# Editing a nanobody against a Flavobacteriaceae methyltransferase

The target was Methyltransferase type 11 from Flavobacteriaceae, possibly a single domain of it.

Target sequence: MDVTIYKTNVNNEHVAQQVITQLQAIIPDFMINFDLEDCDNILRLSGNRMVSDLVIQCLTSNGFECSEIV

Starting nanobody, numbered sequentially along the chain: QVQLVESGGGLVQPGGSLRLSCAASGFSSSITMMAWFRQAPGKEREGVSWLALDTNITTYVDSVKDRFTISRHNANNTVYLQMNMLKPEDTAIYYCAASEIYFGRGDFYYDYYWGQGTQVTVSS

Modelled complex:
């Protein structure tokens, strides 16, 4: 199981809850965490397949920034 | 408190069918998904099927697509896994799971509650 990390500009509790719920519905095989205490508003995914395009599209379609941290 | 109780496991011949049931109780509005996982001897627990509770969208891993169906009885918190065309490779302990979203100290995450598991054995 690999961990993938994204920098985001999601800094609001209500928005973060909406985003994690949306992601859970489209990538339900992943464990998902938002760390809003981090200055980069870190989104962490744990899973066994590549989903970065889906994740980035989900956040950007909702008007947020999202980039994978290598 | 969330409680999940699986039933319906057993021994079946290859090509046969089984229907697993998961009786769930203690759900809050924070429970967003129910799922079936399985763990074969000497392997890690793996996801099999998921059901989003607010949308009824279902998802399956490729190895069980078109053979397994997850469903839900709206009148009681019972989730089913219909398993058809069973193969020896499907032999595992099957776990019912439910996910809840948590918030604490600026963190949002979800994690699973687990049932006790029910054994499915596919053997001639």
């Amino acid at each position: 199981m690999d961990v993938t990390i994204y920098k985001t500009n999601v800094n609001n509790e209500h928005v973060a809850q909406q985003v994690i719920t949306q992601l859970q519905a489209i990538i339900p095989d992943f464990m998902i965490n938002f760390d809003l205490e981090d200055c980069d508003n870190i989104l962490r995914l744990s899973g066994n397949r590549m989903v970065s395009d889906l994740v980035i599209q989900c956040l950007t379609s909702n008007g947020f920034e999202c980039s994978e941290i290598v | 408190q969330v409680q999940l109780v699986e039933s319906g496991g057993g021994l079946v011949q290859p090509g046969g069918s089984l229907r697993l049931s998961c009786a769930a109780s203690g759900f809050s509005s924070s429970i967003t998904m129910m799922a079936w996982f399985r763990q074969a001897p000497g392997k890690e627990r793996e996801g099999v099927s998921w059901l989003a509770l607010d949308t009824n969208i279902t998802t399956y891993v490729d190895s069980v697509k078109d053979r397994f169906t997850i469903s839900r009885h709206n009148a009681n918190n019972t989730v089913y896994l219909q398993m058809n065309m069973l193969k020896p490779e499907d032999t595992a302990i099957y776990y019912c799971a439910a996910s809840e979203i948590y918030f604490g100290r600026g963190d949002f995450y979800y994690d699973y509650y687990w049932g006790q598991g029910t054994q499915v054995t596919v053997s001639s």

All structures were computer models, and every effect on binding was predicted from their interfaces rather than measured.

## G106→V

The complex between the target and the G106→V mutant was predicted to be weaker than that of the parent sequence, here the starting nanobody. The edit put a branched side chain on a flexible CDR3 glycine. Neither molecule could be placed reliably on the target, so no contacts explained the loss.

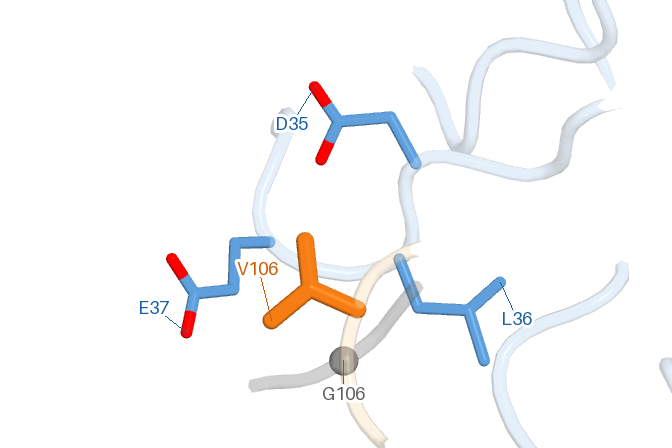
G106→V beside target D35, L36 and E37, with the old residue in gray, the new in orange and the target in blue. In every panel, a dashed line is a polar contact in that particular model; only those that persist from model to model count as bonds in the text.

## Y112→P

Introducing Y112→P into the binder decreased its predicted affinity. Proline removed an aromatic ring from CDR3 and constrained the backbone, but with the binding position still unsettled, neither effect could be tied to the result.

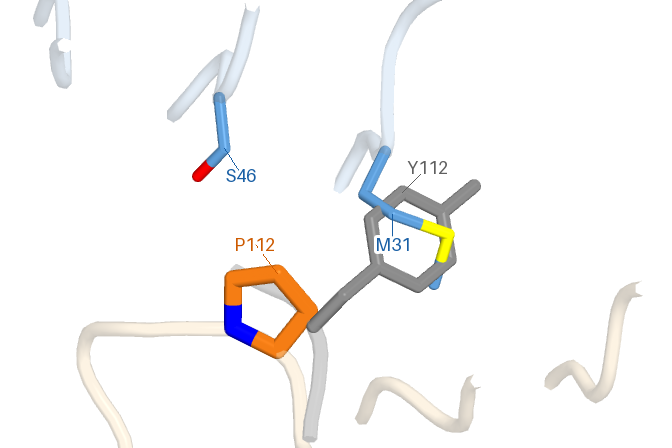
Y112→P with target M31 and S46, the old binder overlaid on the new pose.

## S99→G, F103→H, R105→I and G106→N

With S99→G, F103→H, R105→I and G106→N, recognition of the target was expected to deteriorate. Together these edits moved a glycine within CDR3, removed a positive charge and made one ring more polar. No dependable complex emerged to separate their effects.

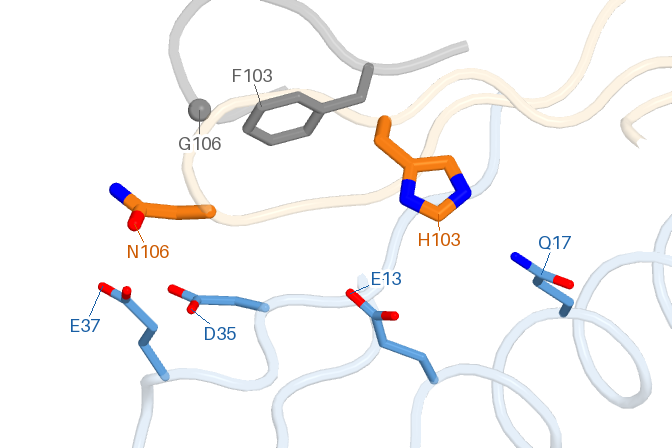
G106→N and F103→H with target E13, Q17, D35 and E37, the old binder overlaid on the new pose.

## T32→L, F103→Y, D107→Y and F108→L

The mutant carrying T32→L, F103→Y, D107→Y and F108→L was predicted to bind less tightly than the parent sequence. It gained a hydrophobic side chain in CDR1 and lost an acid in CDR3, yet its placement remained uncertain and the decline went unexplained.

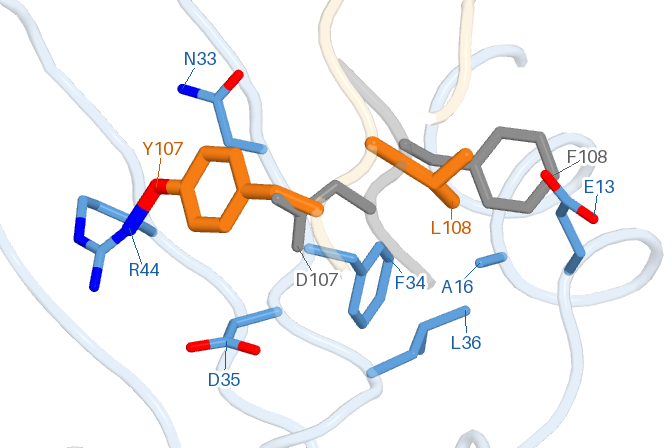
F108→L and D107→Y with target E13, A16, N33, F34, D35, L36 and R44.

## F108→W

Introducing F108→W left the computed affinity about the same. Unlike the parent sequence, however, this mutant settled into a defined position. Its CDR3 tryptophan lay against E13, A16, Q17 and I20 of the target helix and hydrogen-bonded to the backbone of target E13, while its own backbone paired with target F34 in a strand.

The contacts did not show why this brought no gain, and the edit was not retained.

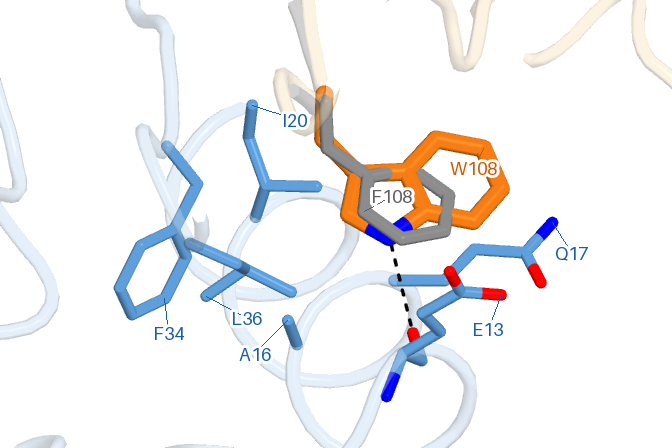
F108→W among target E13, A16, Q17, I20, F34 and L36.

## S99→A, D107→A, F108→Y and Y109→D

After S99→A, D107→A, F108→Y and Y109→D, predicted recognition continued essentially unaltered. Binder Y108 reproduced the tryptophan's contacts and also reached target L36, while binder A107 rested against target D35. Binder A99 only grazed target Q24, and binder D109 only brushed target I20, I32 and N33.

A second polar aromatic residue had thus found the same site, though gains and losses among the edits may have cancelled. The parent sequence stayed unchanged.

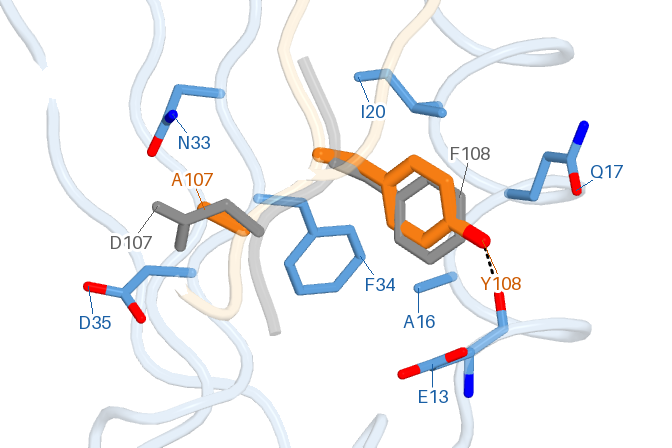
F108→Y and D107→A with target E13, A16, Q17, I20, N33, F34 and D35.

## F103→L and Y110→R

The mutant with F103→L and Y110→R formed a weaker predicted complex than the parent sequence. Two CDR3 rings gave way to an aliphatic side chain and a long, positively charged one. Without a trustworthy arrangement of the partners, the loss could not be assigned to either.

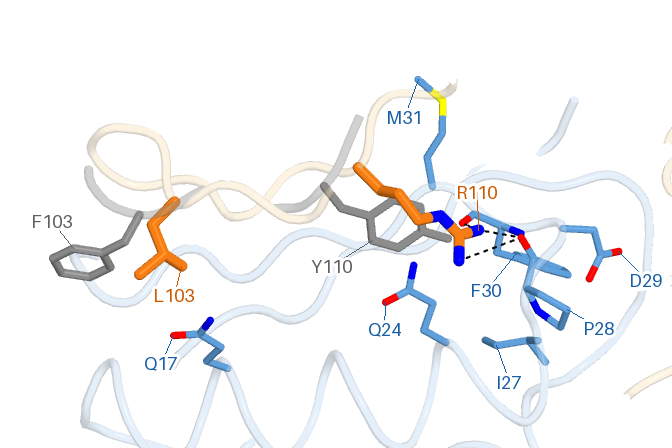
Y110→R and F103→L with target Q17, Q24, I27, P28, D29, F30 and M31.

## G106→A and Y112→F

Introducing G106→A and Y112→F lowered the expected affinity. Both CDR3 edits were small, one adding a methyl group and the other removing a hydroxyl. The models offered no reliable contacts to account for the result.

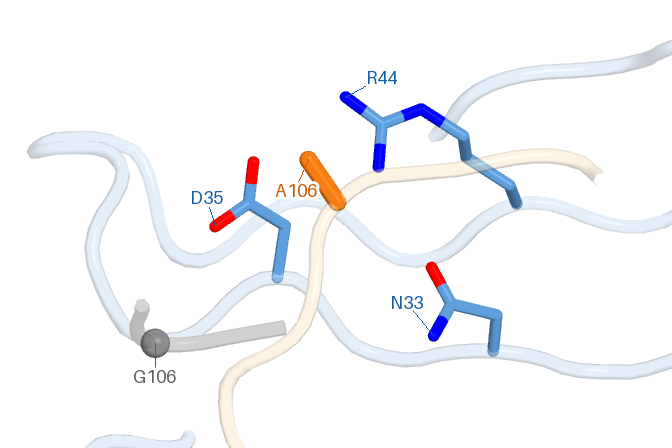
G106→A with target N33, D35 and R44, the old binder overlaid on the new pose.

## I101→V, Y109→P, Y110→F and Y112→H

With I101→V, Y109→P, Y110→F and Y112→H, recognition was predicted to worsen. CDR3 lost three tyrosines and acquired a proline, which cannot donate a backbone hydrogen bond. The binding position was again unresolved, leaving the cause open.

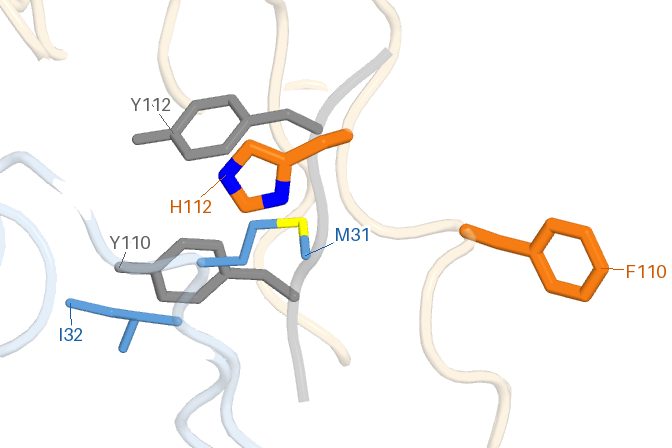
Y110→F and Y112→H with target M31 and I32, the old binder overlaid on the new pose.

## Y112→K

The Y112→K mutant was computed to bind less tightly than the parent sequence. A flexible, charged lysine replaced the CDR3 ring, with no settled interface to explain the effect. Like proline, it was a poorer choice than tyrosine in this background.

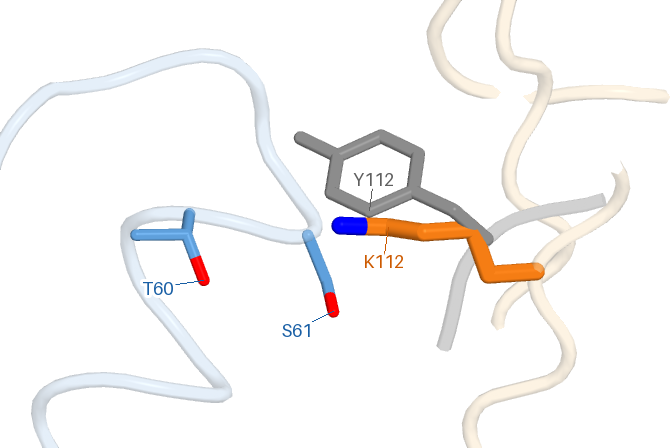
Y112→K with target T60 and S61, the old binder overlaid on the new pose.

## S28→T and F108→V

Introducing S28→T and F108→V greatly increased the predicted affinity, and this mutant became the parent sequence. The complex was now well defined. Binder V108 nestled against target E13, A16 and I20, and its backbone hydrogen-bonded to that of target F34. Binder T28, in CDR1, made no lasting contact with the target.

Valine is compact and favors extended backbones, so it may have suited strand pairing beside the helix better than the phenylalanine, leucine, tryptophan or tyrosine tried there. The two edits were never separated, however, and an indirect contribution from T28 remained possible.

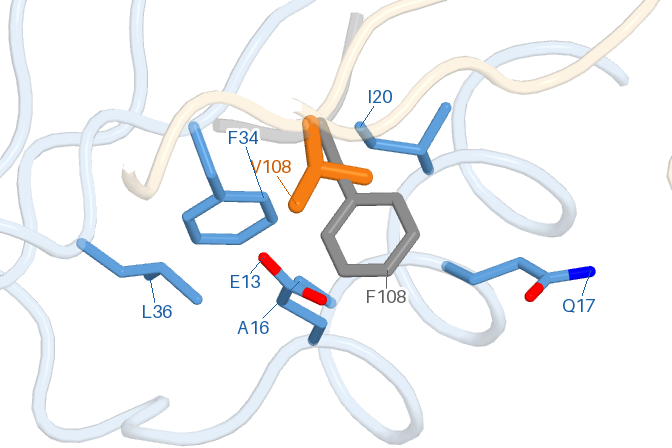
F108→V among target E13, A16, Q17, I20, F34 and L36.

## S99→R, G106→R, Y109→F and Y110→D

After S99→R, G106→R, Y109→F and Y110→D, recognition was expected to deteriorate. The binder shifted to a different pose. In the parent sequence, binder S99 had hydrogen-bonded to target Q24, and binder G106 had paired with the backbone of target L36. Binder Y110 had covered target I20, Q24, M31 and I32 and hydrogen-bonded to the backbone of target F30.

In the mutant, binder R99 engaged target M31, I32 and N33, and the backbone of binder R106 bonded to target R44. Binder F109 spread from target N33 to V3, M31, I32, R44, L45 and S46, while binder D110 scarcely reached target M31. The new contacts apparently did not repay those lost, plausibly in part because aspartate could not cover a largely hydrophobic patch.

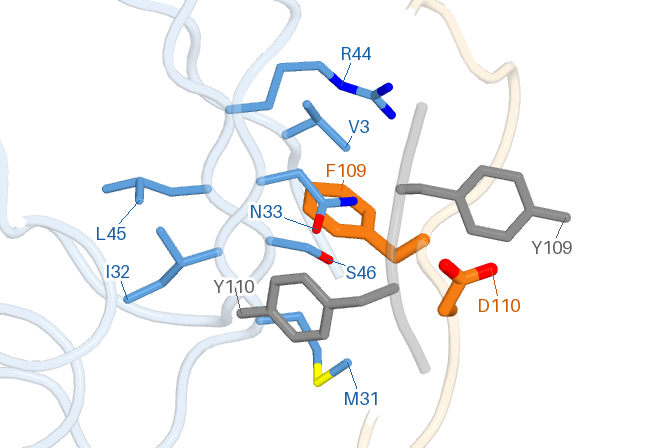
Y109→F and Y110→D with target V3, M31, I32, N33, R44, L45 and S46, the old binder overlaid on the new pose.

## F103→S

The F103→S mutant was predicted to bind far more tightly and became the parent sequence. The CDR3 phenylalanine had leaned on target E13 and Q17. Serine kept both contacts and added a hydrogen bond to Q17. Nearby, the backbones of binder R105 and G106 gained hydrogen bonds to target E13, and binder V108 reached target Q17.

A small hydroxyl probably suited these polar helix residues and let the loop settle closer. Histidine, tyrosine and leucine were all bulkier, though they had been tried only alongside other edits in the starting nanobody.

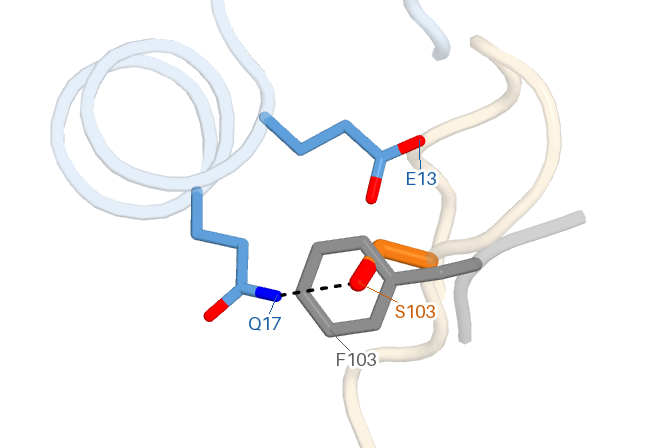
F103→S beside target E13 and Q17.

## W50→F and G106→L

Introducing W50→F and G106→L sharply decreased the predicted affinity, and the defined pose was lost. Binder W50, in CDR2, had rested on target loop residues P28 and D29 and hydrogen-bonded to the backbone of P28. Phenylalanine has no ring NH to donate such a bond.

Binder G106 had bonded through its backbone to target E13 and L36, in a conformation that may not tolerate a side chain. Either edit, or both, could have caused the loss.

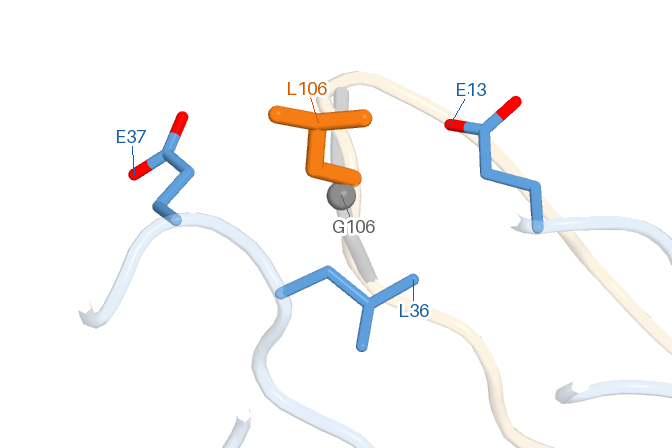
G106→L with target E13, L36 and E37.

## T55→F

With T55→F, recognition was predicted to improve, and the edit was carried forward. The CDR2 threonine had made no persistent contact, whereas phenylalanine lay across T21, Q22 and A25 of the target helix. Binder S103 also gained a hydrogen bond to target E13 while losing its packing against target Q17.

The ring probably helped by covering helix surface that the shorter side chain had left unused.

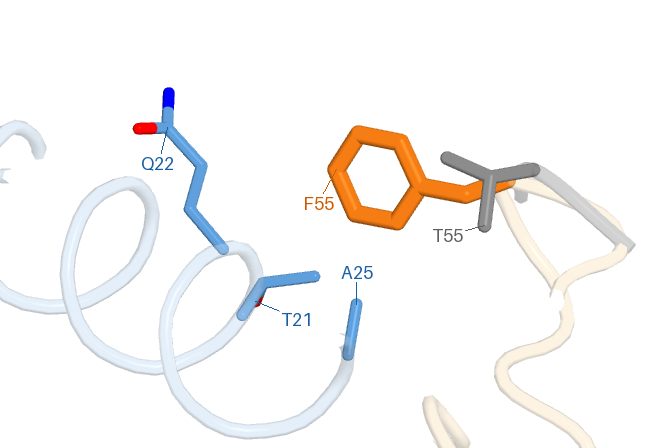
T55→F beside target T21, Q22 and A25.

## G104→D

The G104→D mutant was computed to bind about as tightly as the parent sequence and was not kept. Both glycine and aspartate at this CDR3 position only skimmed target E13. Binder S103 lost its hydrogen bond to E13, but binder D107 no longer sat close to the like-charged target D35. These small changes may have offset each other.

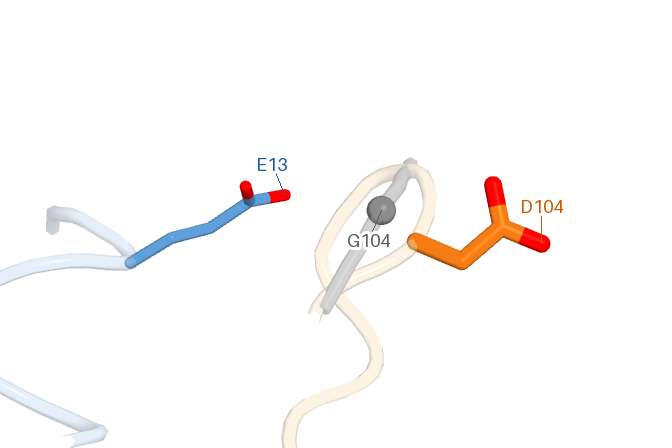
G104→D beside target E13.

## T32→D

Introducing T32→D reduced the expected affinity. The CDR1 threonine had fitted against target T21 and hydrogen-bonded to target Q24, whereas aspartate made only marginal contact with either. Binder I101 gained contact with target T21, evidently without compensating.

Threonine's combination of methyl and hydroxyl groups seemed suited to this partly polar site, a combination that both aspartate and the earlier leucine lacked.

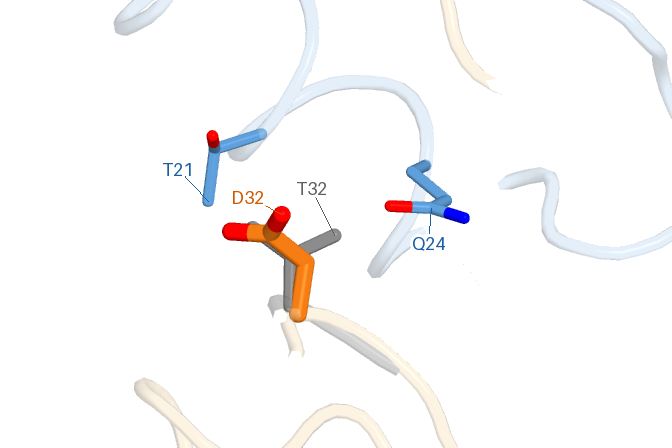
T32→D beside target T21 and Q24.

## W50→Q, S99→D, I101→L and D107→E

After W50→Q, S99→D, I101→L and D107→E, predicted recognition deteriorated severely. No reliable pose remained. The edits removed the binder's ring from target P28 and D29, replaced the serine that bonded to target Q24, and reshaped the side chain lying on target Q17 and I20. Binder position 107 also kept the negative charge that had sat near target D35.

No single edit could be blamed, although both mutants lacking binder W50 had suffered large predicted losses.

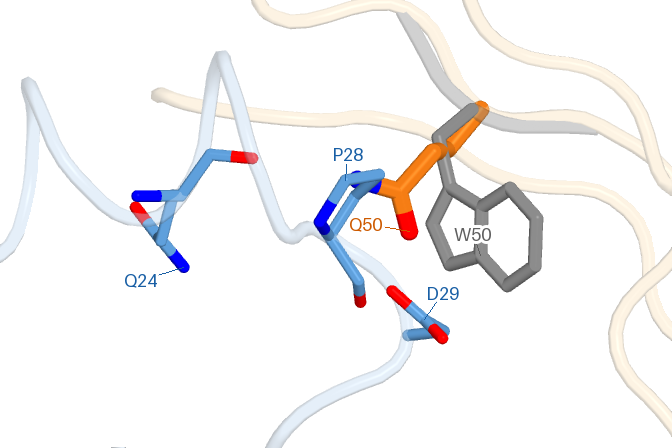
W50→Q with target Q24, P28 and D29, the mutant overlaid on the earlier design's pose.

## A52→H, F55→Y, D107→Q and D111→E

The mutant with A52→H, F55→Y, D107→Q and D111→E was predicted to bind more tightly than the parent sequence, and all four edits were kept. In CDR2, binder A52 had touched only target A25. Histidine also reached target Q24 and hydrogen-bonded to the backbone of target T21, while binder Y55 preserved the ring contacts with target T21, Q22 and A25.

In CDR3, neutral Q107 rested on target D35 and hydrogen-bonded to it, replacing an encounter between like charges. Binder position 111 had no stable contact before or after. Elsewhere, binder Y112 gained contact with target M31, binder T32 lost contact with target T21, and binder S103 lost its bond to target E13.

H52 and Q107 offered the most plausible explanations for the gain, but neither was tested alone.

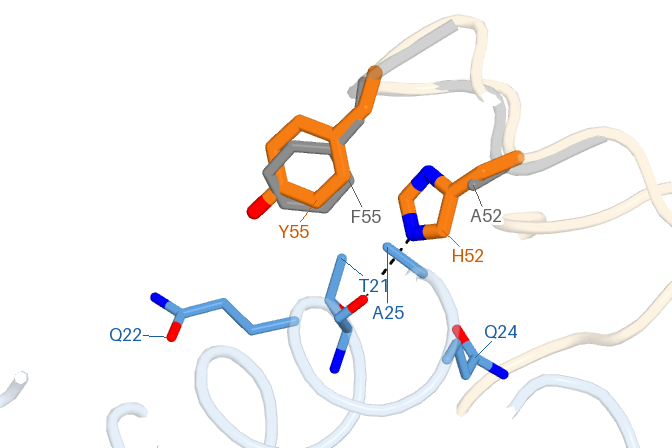
F55→Y and A52→H with target T21, Q22, Q24 and A25.

## The resulting design

This mutant was the best overall, with a confidently modelled interface and far stronger predicted binding than the starting nanobody. It carried S28→T, A52→H, T55→Y (by way of phenylalanine), F103→S, D107→Q, F108→V and D111→E.

Final sequence: QVQLVESGGGLVQPGGSLRLSCAASGFTSSITMMAWFRQAPGKEREGVSWLHLDYNITTYVDSVKDRFTISRHNANNTVYLQMNMLKPEDTAIYYCAASEIYSGRGQVYYEYYWGQGTQVTVSS

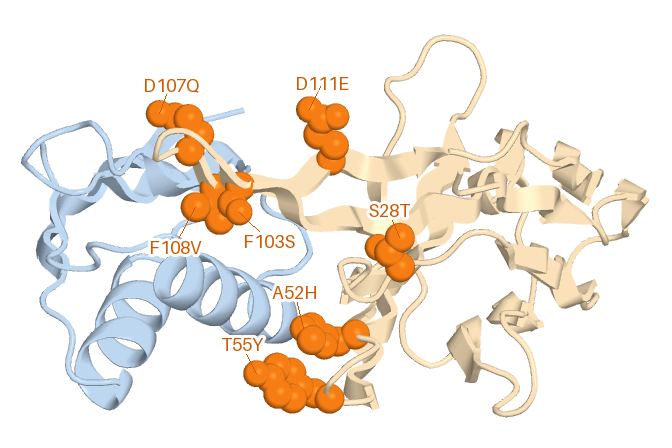
The whole final complex, with the target in pale blue, the binder in pale orange and side chains differing from the start as orange spheres.

## What this target wants from a binder

The predictions favored a CDR3 lying along both the target's helix and its neighboring strand. At binder position 108, compact valine fitted against target E13, A16, Q17 and I20 while pairing with the backbone of target F34. Small, polar serine at 103 suited target E13 and Q17, and glycine at 106 accompanied backbone bonds to target E13 and L36. A neutral hydrogen-bonding residue at 107 appeared to suit target D35. Binder Y110 covered the patch around target I20, M31 and I32, supported by binder Y109 on target N33 and binder Y112 on target M31.

Farther along the helix, the models favored an aromatic ring at binder position 55 over target T21, Q22 and A25, with histidine at 52 a plausible partner. The small hydroxyl side chains of binder T32 and S99 bonded to target Q24. Binder W50, assisted by binder M33 and T59, held the target loop at P28.

The predictions argued against aspartate at binder position 32 and phenylalanine at 103, and every mutant that replaced binder G106 fared worse. Replacing binder W50 or Y110, or leaving an acid facing target D35, also looked unfavorable, although that evidence came from combined edits.